Editing a minibinder against a PilZ domain-containing protein

Near the C-terminus of the target, a PilZ domain-containing protein, a phenylalanine presented its aromatic ring from a loop. The binding site combined this loop with a helix and residues near the N-terminus, and the binder was a 69-residue helical miniprotein. All structures and binding outcomes described here were computed, and none was measured.

Target sequence: MAASEGEQRRQYFRLRYPKSARPVIRVEDKTFSVCESSEGGLRVLMGQVASLYCGLRMSATVSLHDENDVDIEGSILRFDDNEVVIKLDKGLSFKDMVSEQRYVKQKFPNFLSGQRQNIQFAG

Starting binder sequence: SYLDREIKRLVELIRDEIRRNPNLDEDDKRFLRELADDVEEYYDTRNLSDSEKEIVIRYLRKLLDYVKQ

Predicted starting complex, target first:
């Protein structure tokens, strides 16, 4: 039984990145921008890549800030326009998420203030 | 409600732990206090559903554990 949409949101907060601070994710020899991260999921700008489909297993490396590269494993959960939502089985730790929050808060204080923390607890 | 009381309890526990933890330098304390304030403000300024409050509670519990480490 696949997990419900609400189950993912209930377990994890989500960090939305300002456009200029989006981490890079490398899948094989291609790179994409991470729009939003959580311990359990990523939203990635992949455009219209014809070979992608729901359930596709992916392994990749996310280059988080402060030279923190994290290997992830997951599967495509859904597509939202040009964004691919990836459910993570192996991915970001809570420590990784706190470090990313710190980076965005320190480097983009106006973004965080305008968004009242780029923390999202709902989709 | 019970969820509201739990959220407020956790925020105060986090603030107390930040104050007491000798392993946190002043930059860490400032950041962690701001993070707790941001979560509380998010909670205070939005009309959260019960399911959203549960997500906030899970986050606050992980943050409390993080601050204790």
């Amino acid at each position: 039984m696949a997990a419900s949409e609400g189950e993912q949101r209930r377990q994890y907060f989500r960090l939305r990145y300002p456009k200029s601070a989006r981490p890079v994710i490398r899948v094989e020899d291609k790179t994409f921008s991470v729009c939003e991260s959580s311990e359990g999921g990523l939203r990635v700008l992949m455009g219209q890549v014809a070979s992608l489909y729901c359930g596709l297993r992916m392994s990749a490396t996310v280059s988080l800030h402060d030279e923190n590269d994290v290997d992830i494993e997951g599967s495509i959960l859904r597509f939202d326009d040009n964004e691919v939502v990836i459910k993570l089985d192996k991915g970001l730790s809570f420590k990784d998420m706190v470090s990313e929050q710190r980076y965005v808060k320190q480097k983009f204080p106006n973004f965080l203030s305008g968004q009242r923390q780029n923390i999202q607890f709902a989709g | 409600s019970y969820l509201d009381r739990e959220i407020k309890r956790l925020v105060e526990l986090i603030r107390d732990e930040i104050r007491r933890n000798p392993n946190l330098d002043e930059d860490d304390k400032r950041f962690l206090r701001e993070l707790a304030d941001d979560v509380e403000e998010y909670y205070d300024t939005r009309n959260l559903s019960d399911s959203e409050k549960e997500i906030v509670i899970r986050y606050l519990r992980k943050l409390l554990d993080y601050v204790k480490q």

In the starting model, binder helix 2 lay against target Val98, Gln101, Arg102 and Lys105 and reached Phe121, the loop phenylalanine. Binder helix 3 met target Phe13, Phe94 and Phe121. Each candidate was made from, and compared with, the best design so far, called the parent.

The first candidate changed aspartate 38 to glutamate in helix 2, which weakened predicted affinity. Both acids formed a salt bridge with target Lys105. The longer glutamate also packed against target Ile119, and binder Glu34 gained a bridge to Lys105, so the contacts did not explain the decline. The starting design remained the parent.

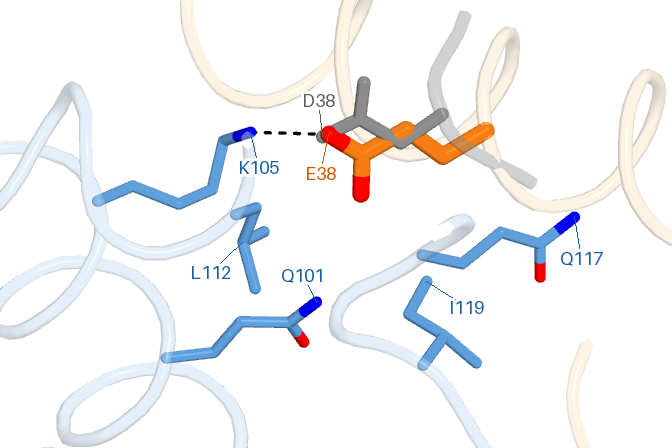
Aspartate 38 to glutamate near target Lys105 and Ile119, with the old side chain gray, the new one orange and target residues blue. Throughout, dashed lines are the polar contacts of just the one model drawn; the text follows the consensus of the predictions, so the two can differ.

With phenylalanine 31 changed to tryptophan in helix 2, predicted affinity decreased sharply. Phe31 had rested on target Val98, Arg102 and Lys105, whose long basic side chains offer nonpolar stems to a ring. Tryptophan kept Val98 and Arg102 but lost Lys105, suggesting that its larger ring fitted this surface poorly. The edit was dropped.

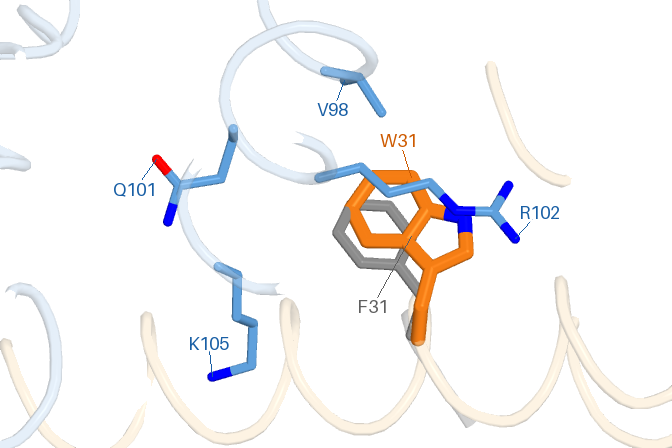
Phenylalanine 31 to tryptophan beside target Val98, Gln101, Arg102 and Lys105.

A candidate with glutamate 54 to aspartate, arginine 58 to lysine and leucine 63 to isoleucine, all in helix 3, was predicted to form a much looser complex. Position 54 had no lasting target contact, Lys58 lost the arginine's faint touch on target Arg10 and Gln11, and Ile63 still met target Phe94. However, the binder shifted, taking its Phe31 off target Arg102 and Lys105 and its Leu35 off Gln101. These conservative edits together disturbed the other binding helix, and none was kept.

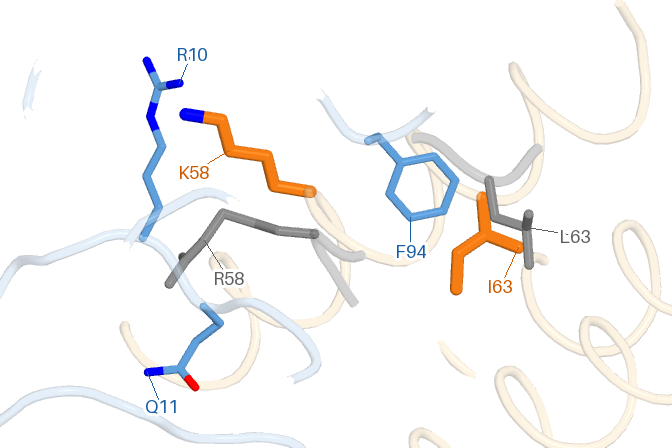
Arginine 58 to lysine and leucine 63 to isoleucine, with target Arg10, Gln11 and Phe94.

In the candidate with isoleucine 55 to tyrosine, arginine 58 to threonine and tyrosine 66 to phenylalanine, modelled recognition of the target was poorer than in the parent. Tyr55 gave up the isoleucine's packing on target Phe121 for contact with Gln11 and a hydrogen bond to the Arg9 backbone. Thr58 had no steady partner, while Phe66 preserved packing on target Phe94, Lys95 and Val98. Leaving Phe121 may have been costly, though no edit was isolated. The parent stood.

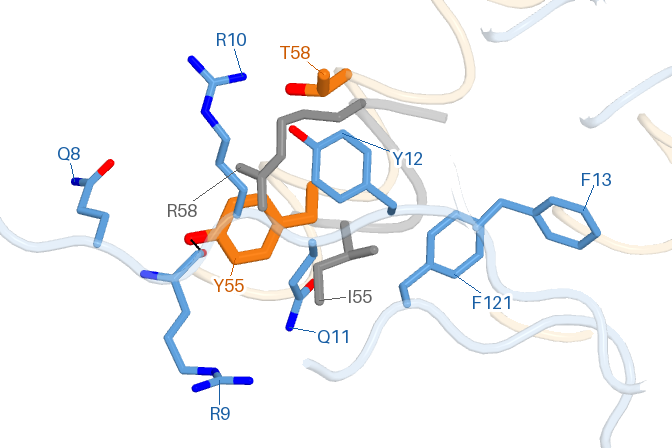
Isoleucine 55 to tyrosine and arginine 58 to threonine, near target Arg9, Gln11 and Phe121.

Changing glutamate 34 to aspartate, valine 39 to threonine and valine 56 to phenylalanine greatly weakened predicted affinity. In helix 2, Asp34 and Thr39 packed on target Lys105 and Ile119, respectively, which their predecessors had only grazed. Phe56, like the valine, met target Phe121. The binder moved and its Leu35 lost target Gln101, perhaps because the new ring crowded the interface. The set was discarded.

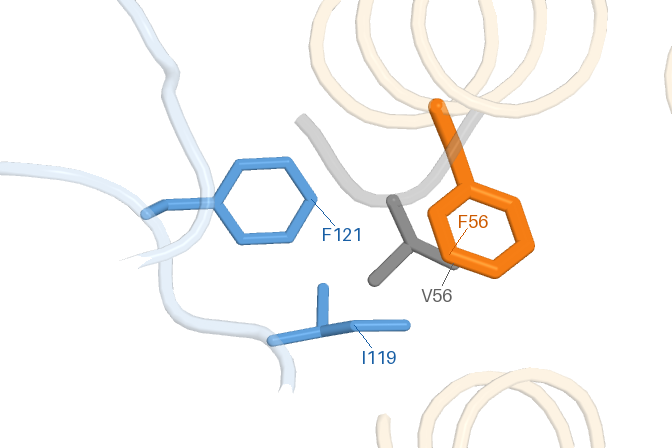
Valine 56 to phenylalanine beside target Ile119 and Phe121.

Following isoleucine 14 to valine, serine 51 to glycine and isoleucine 55 to valine, predicted affinity increased. Position 14 in helix 1 and position 51 in helix 3 made no steady target contact before or after. Val55 retained target Phe121 and added Arg10, Gln11 and Tyr12, while binder Tyr42 picked up target Gln117. The smaller side chain may have let helix 3 settle closer, although the credit belonged to the edits as a group. This candidate became the parent.

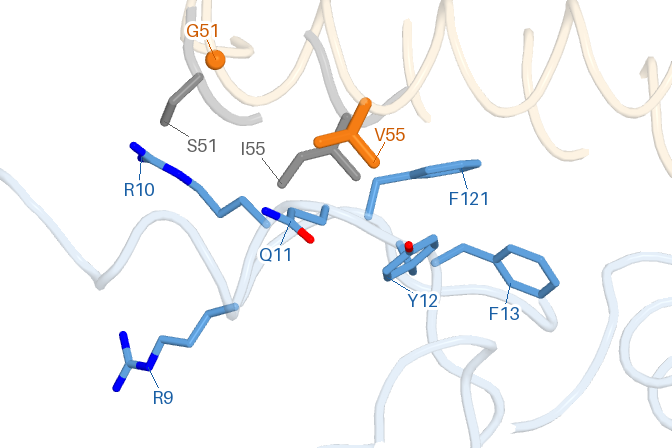
Isoleucine 55 to valine and serine 51 to glycine, with target Arg10, Gln11, Tyr12 and Phe121.

The complex bearing serine 1 to asparagine, glutamate 41 to arginine and tyrosine 43 to serine was predicted to be about as tight as the parent's. Positions 1 and 43 had no regular target partners, and Glu41 had only brushed target Arg116 and Gln117, which Arg41 no longer did. Binder Leu35 lost target Gln101 and binder Tyr42 lost Gln117, at no evident net cost. The parent was retained.

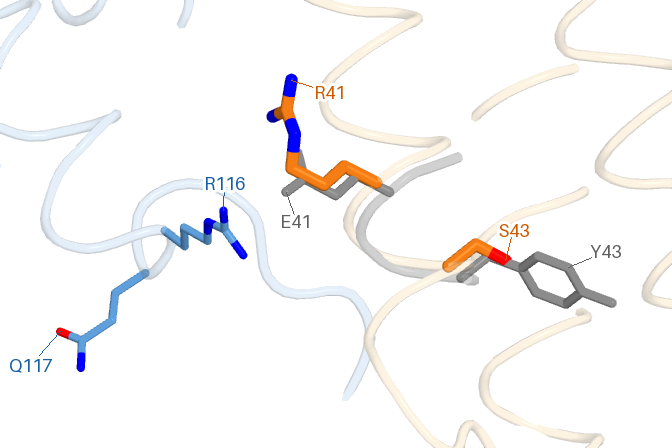
Glutamate 41 to arginine and tyrosine 43 to serine, with target Arg116 and Gln117.

In the aspartate 65 to glutamate candidate, modelled recognition was roughly equal to the parent's. Neither acid engaged the target from this helix 3 position. Binder Tyr42 again let go of target Gln117, suggesting that this contact mattered little. The edit was not carried forward.

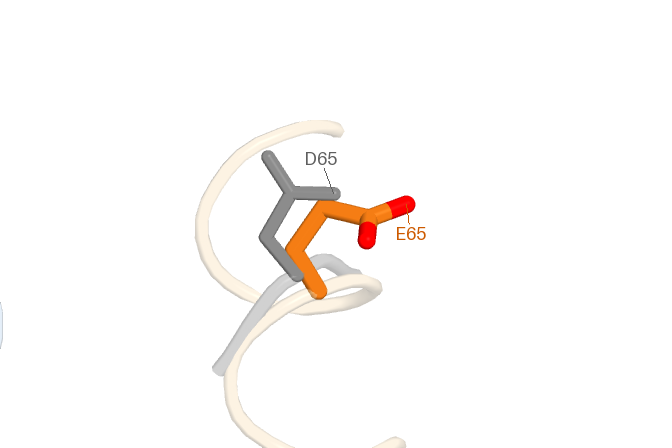
Aspartate 65 to glutamate, with no target residue near enough to draw.

The combination of phenylalanine 31 to glutamine, glutamate 41 to aspartate and tyrosine 59 to leucine severely weakened predicted affinity. The binder could not be placed reliably, so its new contacts were unknown. In the parent, Glu41 was peripheral, but Phe31 covered the target helix and Tyr59 packed among target Phe13, Phe94 and Phe121. Removing both rings probably cost too much nonpolar packing, and the parent stayed.

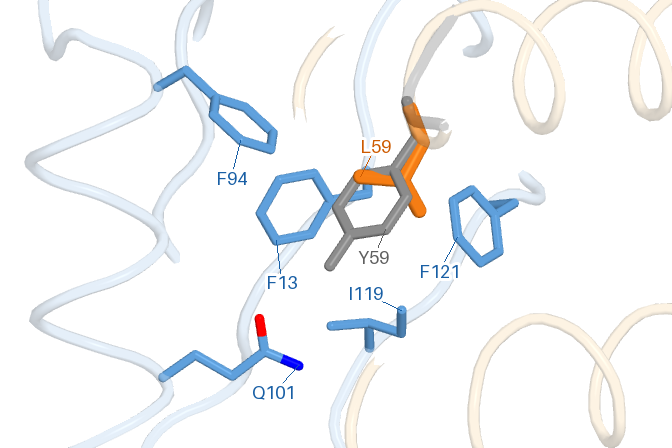
Tyrosine 59 to leucine, laid onto the parent's pose, among target Phe13, Phe94 and Phe121.

After tyrosine 42 to arginine, arginine 46 to tryptophan and arginine 58 to proline, predicted affinity decreased. Arg42 still packed on target Phe121 and added Ile119, but its hydrogen bond went to the backbone of Leu112 instead of Phe121. Trp46, in a binder loop, engaged target Gln115 and Arg116, and the binder shifted. Pro58 lost the packing and backbone hydrogen bond that Arg58 made with target Gln11 in this parent. Proline also tends to disrupt helices, so these costs may have outweighed the new contacts. The edits were dropped.

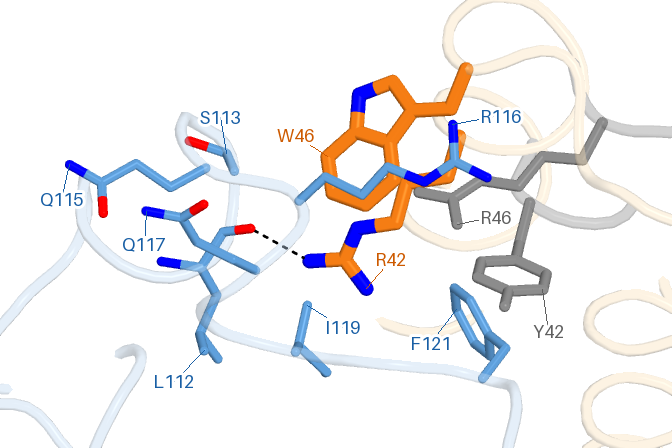
Tyrosine 42 to arginine and arginine 46 to tryptophan, with target Leu112, Gln115, Arg116 and Phe121.

With phenylalanine 31 to tryptophan, tyrosine 42 to leucine and lysine 62 to leucine, the predicted complex was far looser. No dependable binding arrangement emerged. Trp31 had already fared badly alone. In addition, the leucines lacked the hydroxyl with which Tyr42 could bond to the target Phe121 backbone and the charge with which Lys62 had paired with target Glu39. The parent was kept.

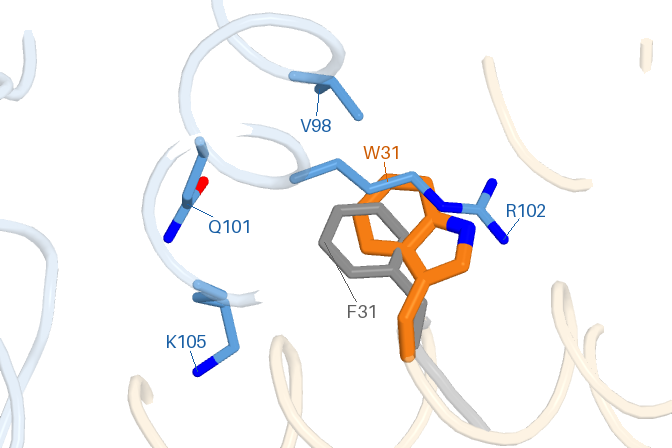
Phenylalanine 31 to tryptophan, laid onto the parent's pose, beside target Val98, Arg102 and Lys105.

In the candidate with leucine 35 to phenylalanine, tyrosine 59 to asparagine and leucine 63 to phenylalanine, modelled recognition was much poorer. Phe35 traded target Lys105 for Phe13, and Phe63 packed more fully on target Phe94. Asn59 bonded to the target Gln11 backbone and kept Phe121, but lost Phe13 and Phe94. Neighboring rings apparently could not replace the tyrosine in this aromatic cluster, though their own bulk may also have hurt. None was adopted.

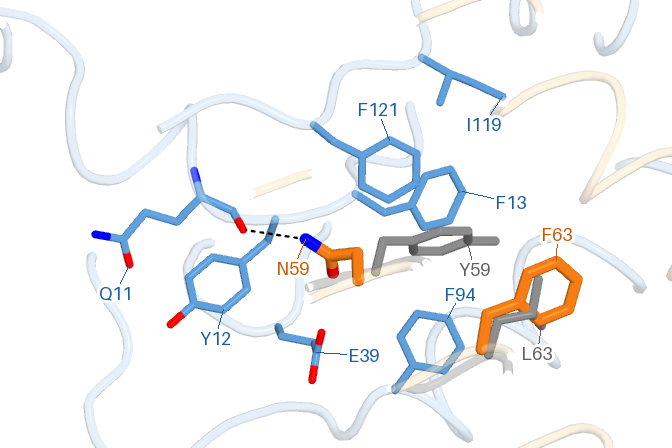
Tyrosine 59 to asparagine and leucine 63 to phenylalanine, with target Gln11, Phe13, Phe94 and Phe121.

Changing arginine 58 to tyrosine, lysine 62 to phenylalanine and tyrosine 66 to phenylalanine strongly weakened predicted affinity. The binder's placement was too uncertain to read contacts. Phe66 had preserved its packing in an earlier candidate, so suspicion fell more on losing the basic side chains that had held target Gln11 and Glu39. The parent was unchanged.

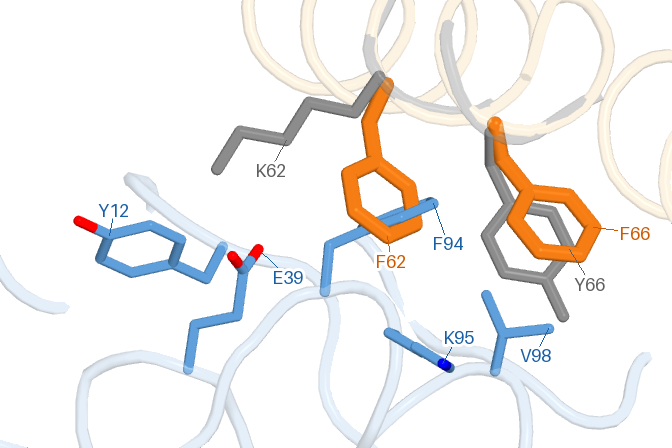
Lysine 62 and tyrosine 66, each to phenylalanine, laid onto the parent's pose near target Glu39, Phe94 and Val98.

Following valine 39 to alanine in helix 2, predicted affinity increased. Val39 had packed on target Phe121, whereas alanine scarcely reached it. Reduced contact alone did not explain the gain, but the smaller side chain may have given that ring room to settle among binder Tyr42, Val55, Val56 and Tyr59. This candidate became the parent.

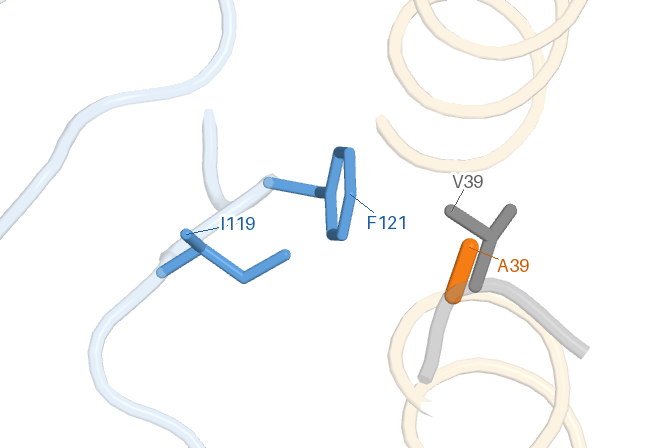
Valine 39 to alanine beside target Ile119 and Phe121.

When aspartate 38 to glutamate was made in this parent, the predicted complex was looser. The salt bridge to target Lys105 survived, but a backbone hydrogen bond with target Gln117 gave way to a hydrogen bond with Gln101. Binder Leu35, Tyr42 and Glu52 also lost packing on target Lys105, Gln120 and Ala122, respectively. Having lost in two backgrounds, glutamate seemed too long for this position, and aspartate stayed.

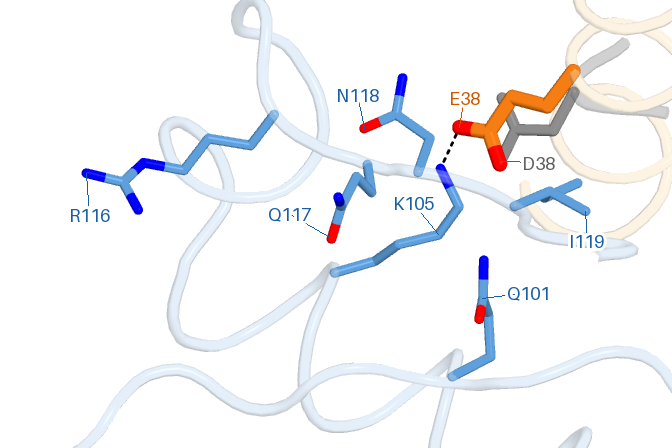
Aspartate 38 to glutamate, with target Gln101, Lys105 and Gln117.

In the glutamate 40 to glutamine candidate, modelled recognition was poorer than in the parent. Neither side chain held the target from this helix 2 position, so the effect was presumably indirect. Binder Tyr42 lost its hydrogen bond to the target Phe121 backbone and binder Leu35 left target Lys105, while Tyr42 and Leu63 gained packing on target Ile119 and Phe94, respectively. Glutamate was retained.

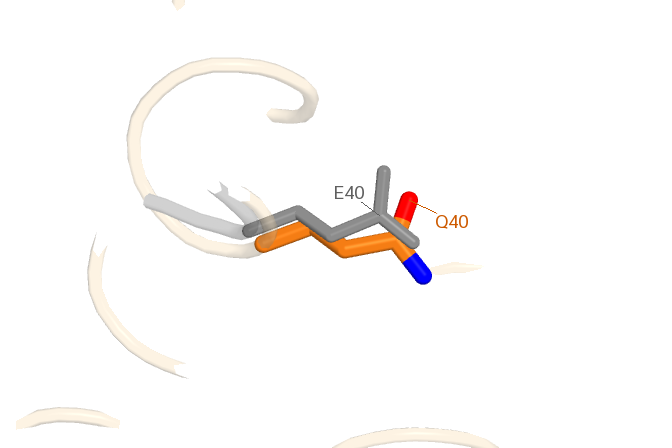
Glutamate 40 to glutamine, with no target residue close enough to draw.

The best design overall therefore carried isoleucine 14 to valine, valine 39 to alanine, serine 51 to glycine and isoleucine 55 to valine. Its interface was modelled with confidence, and its predicted binding was far better than that of the start.

Final binder sequence: SYLDREIKRLVELVRDEIRRNPNLDEDDKRFLRELADDAEEYYDTRNLSDGEKEVVIRYLRKLLDYVKQ

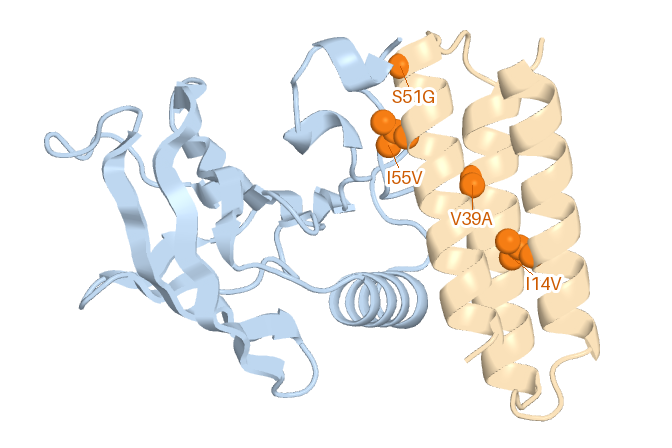
The final complex, with the target pale blue, the binder pale orange and the side chains that differ from the start as orange spheres.

The predictions favored a binder that surrounded target Phe121 without crowding it, using alanine at binder position 39, valines at 55 and 56, and Tyr42 to bond to the target backbone. Aromatic side chains carried much of the packing: binder Phe31 on the target helix around Val98, Tyr59 among target Phe13, Phe94 and Phe121, and Tyr66 on target Phe94, Lys95 and Val98. Polar partners completed the interface, with binder Asp28 pairing with target Arg102, Glu34 and Asp38 with Lys105, Lys62 with Glu39, and Arg58 with the Gln11 backbone.

On single-edit evidence, the predictions argued against tryptophan at binder position 31, glutamate at 38 and glutamine at 40. Combined edits also cautioned against large rings at 55 or 56, losing the ring at 59, and replacing Tyr42, Arg58 or Lys62. At this site, the models preferred keeping the aromatic and charged partners while trimming the side chains around target Phe121.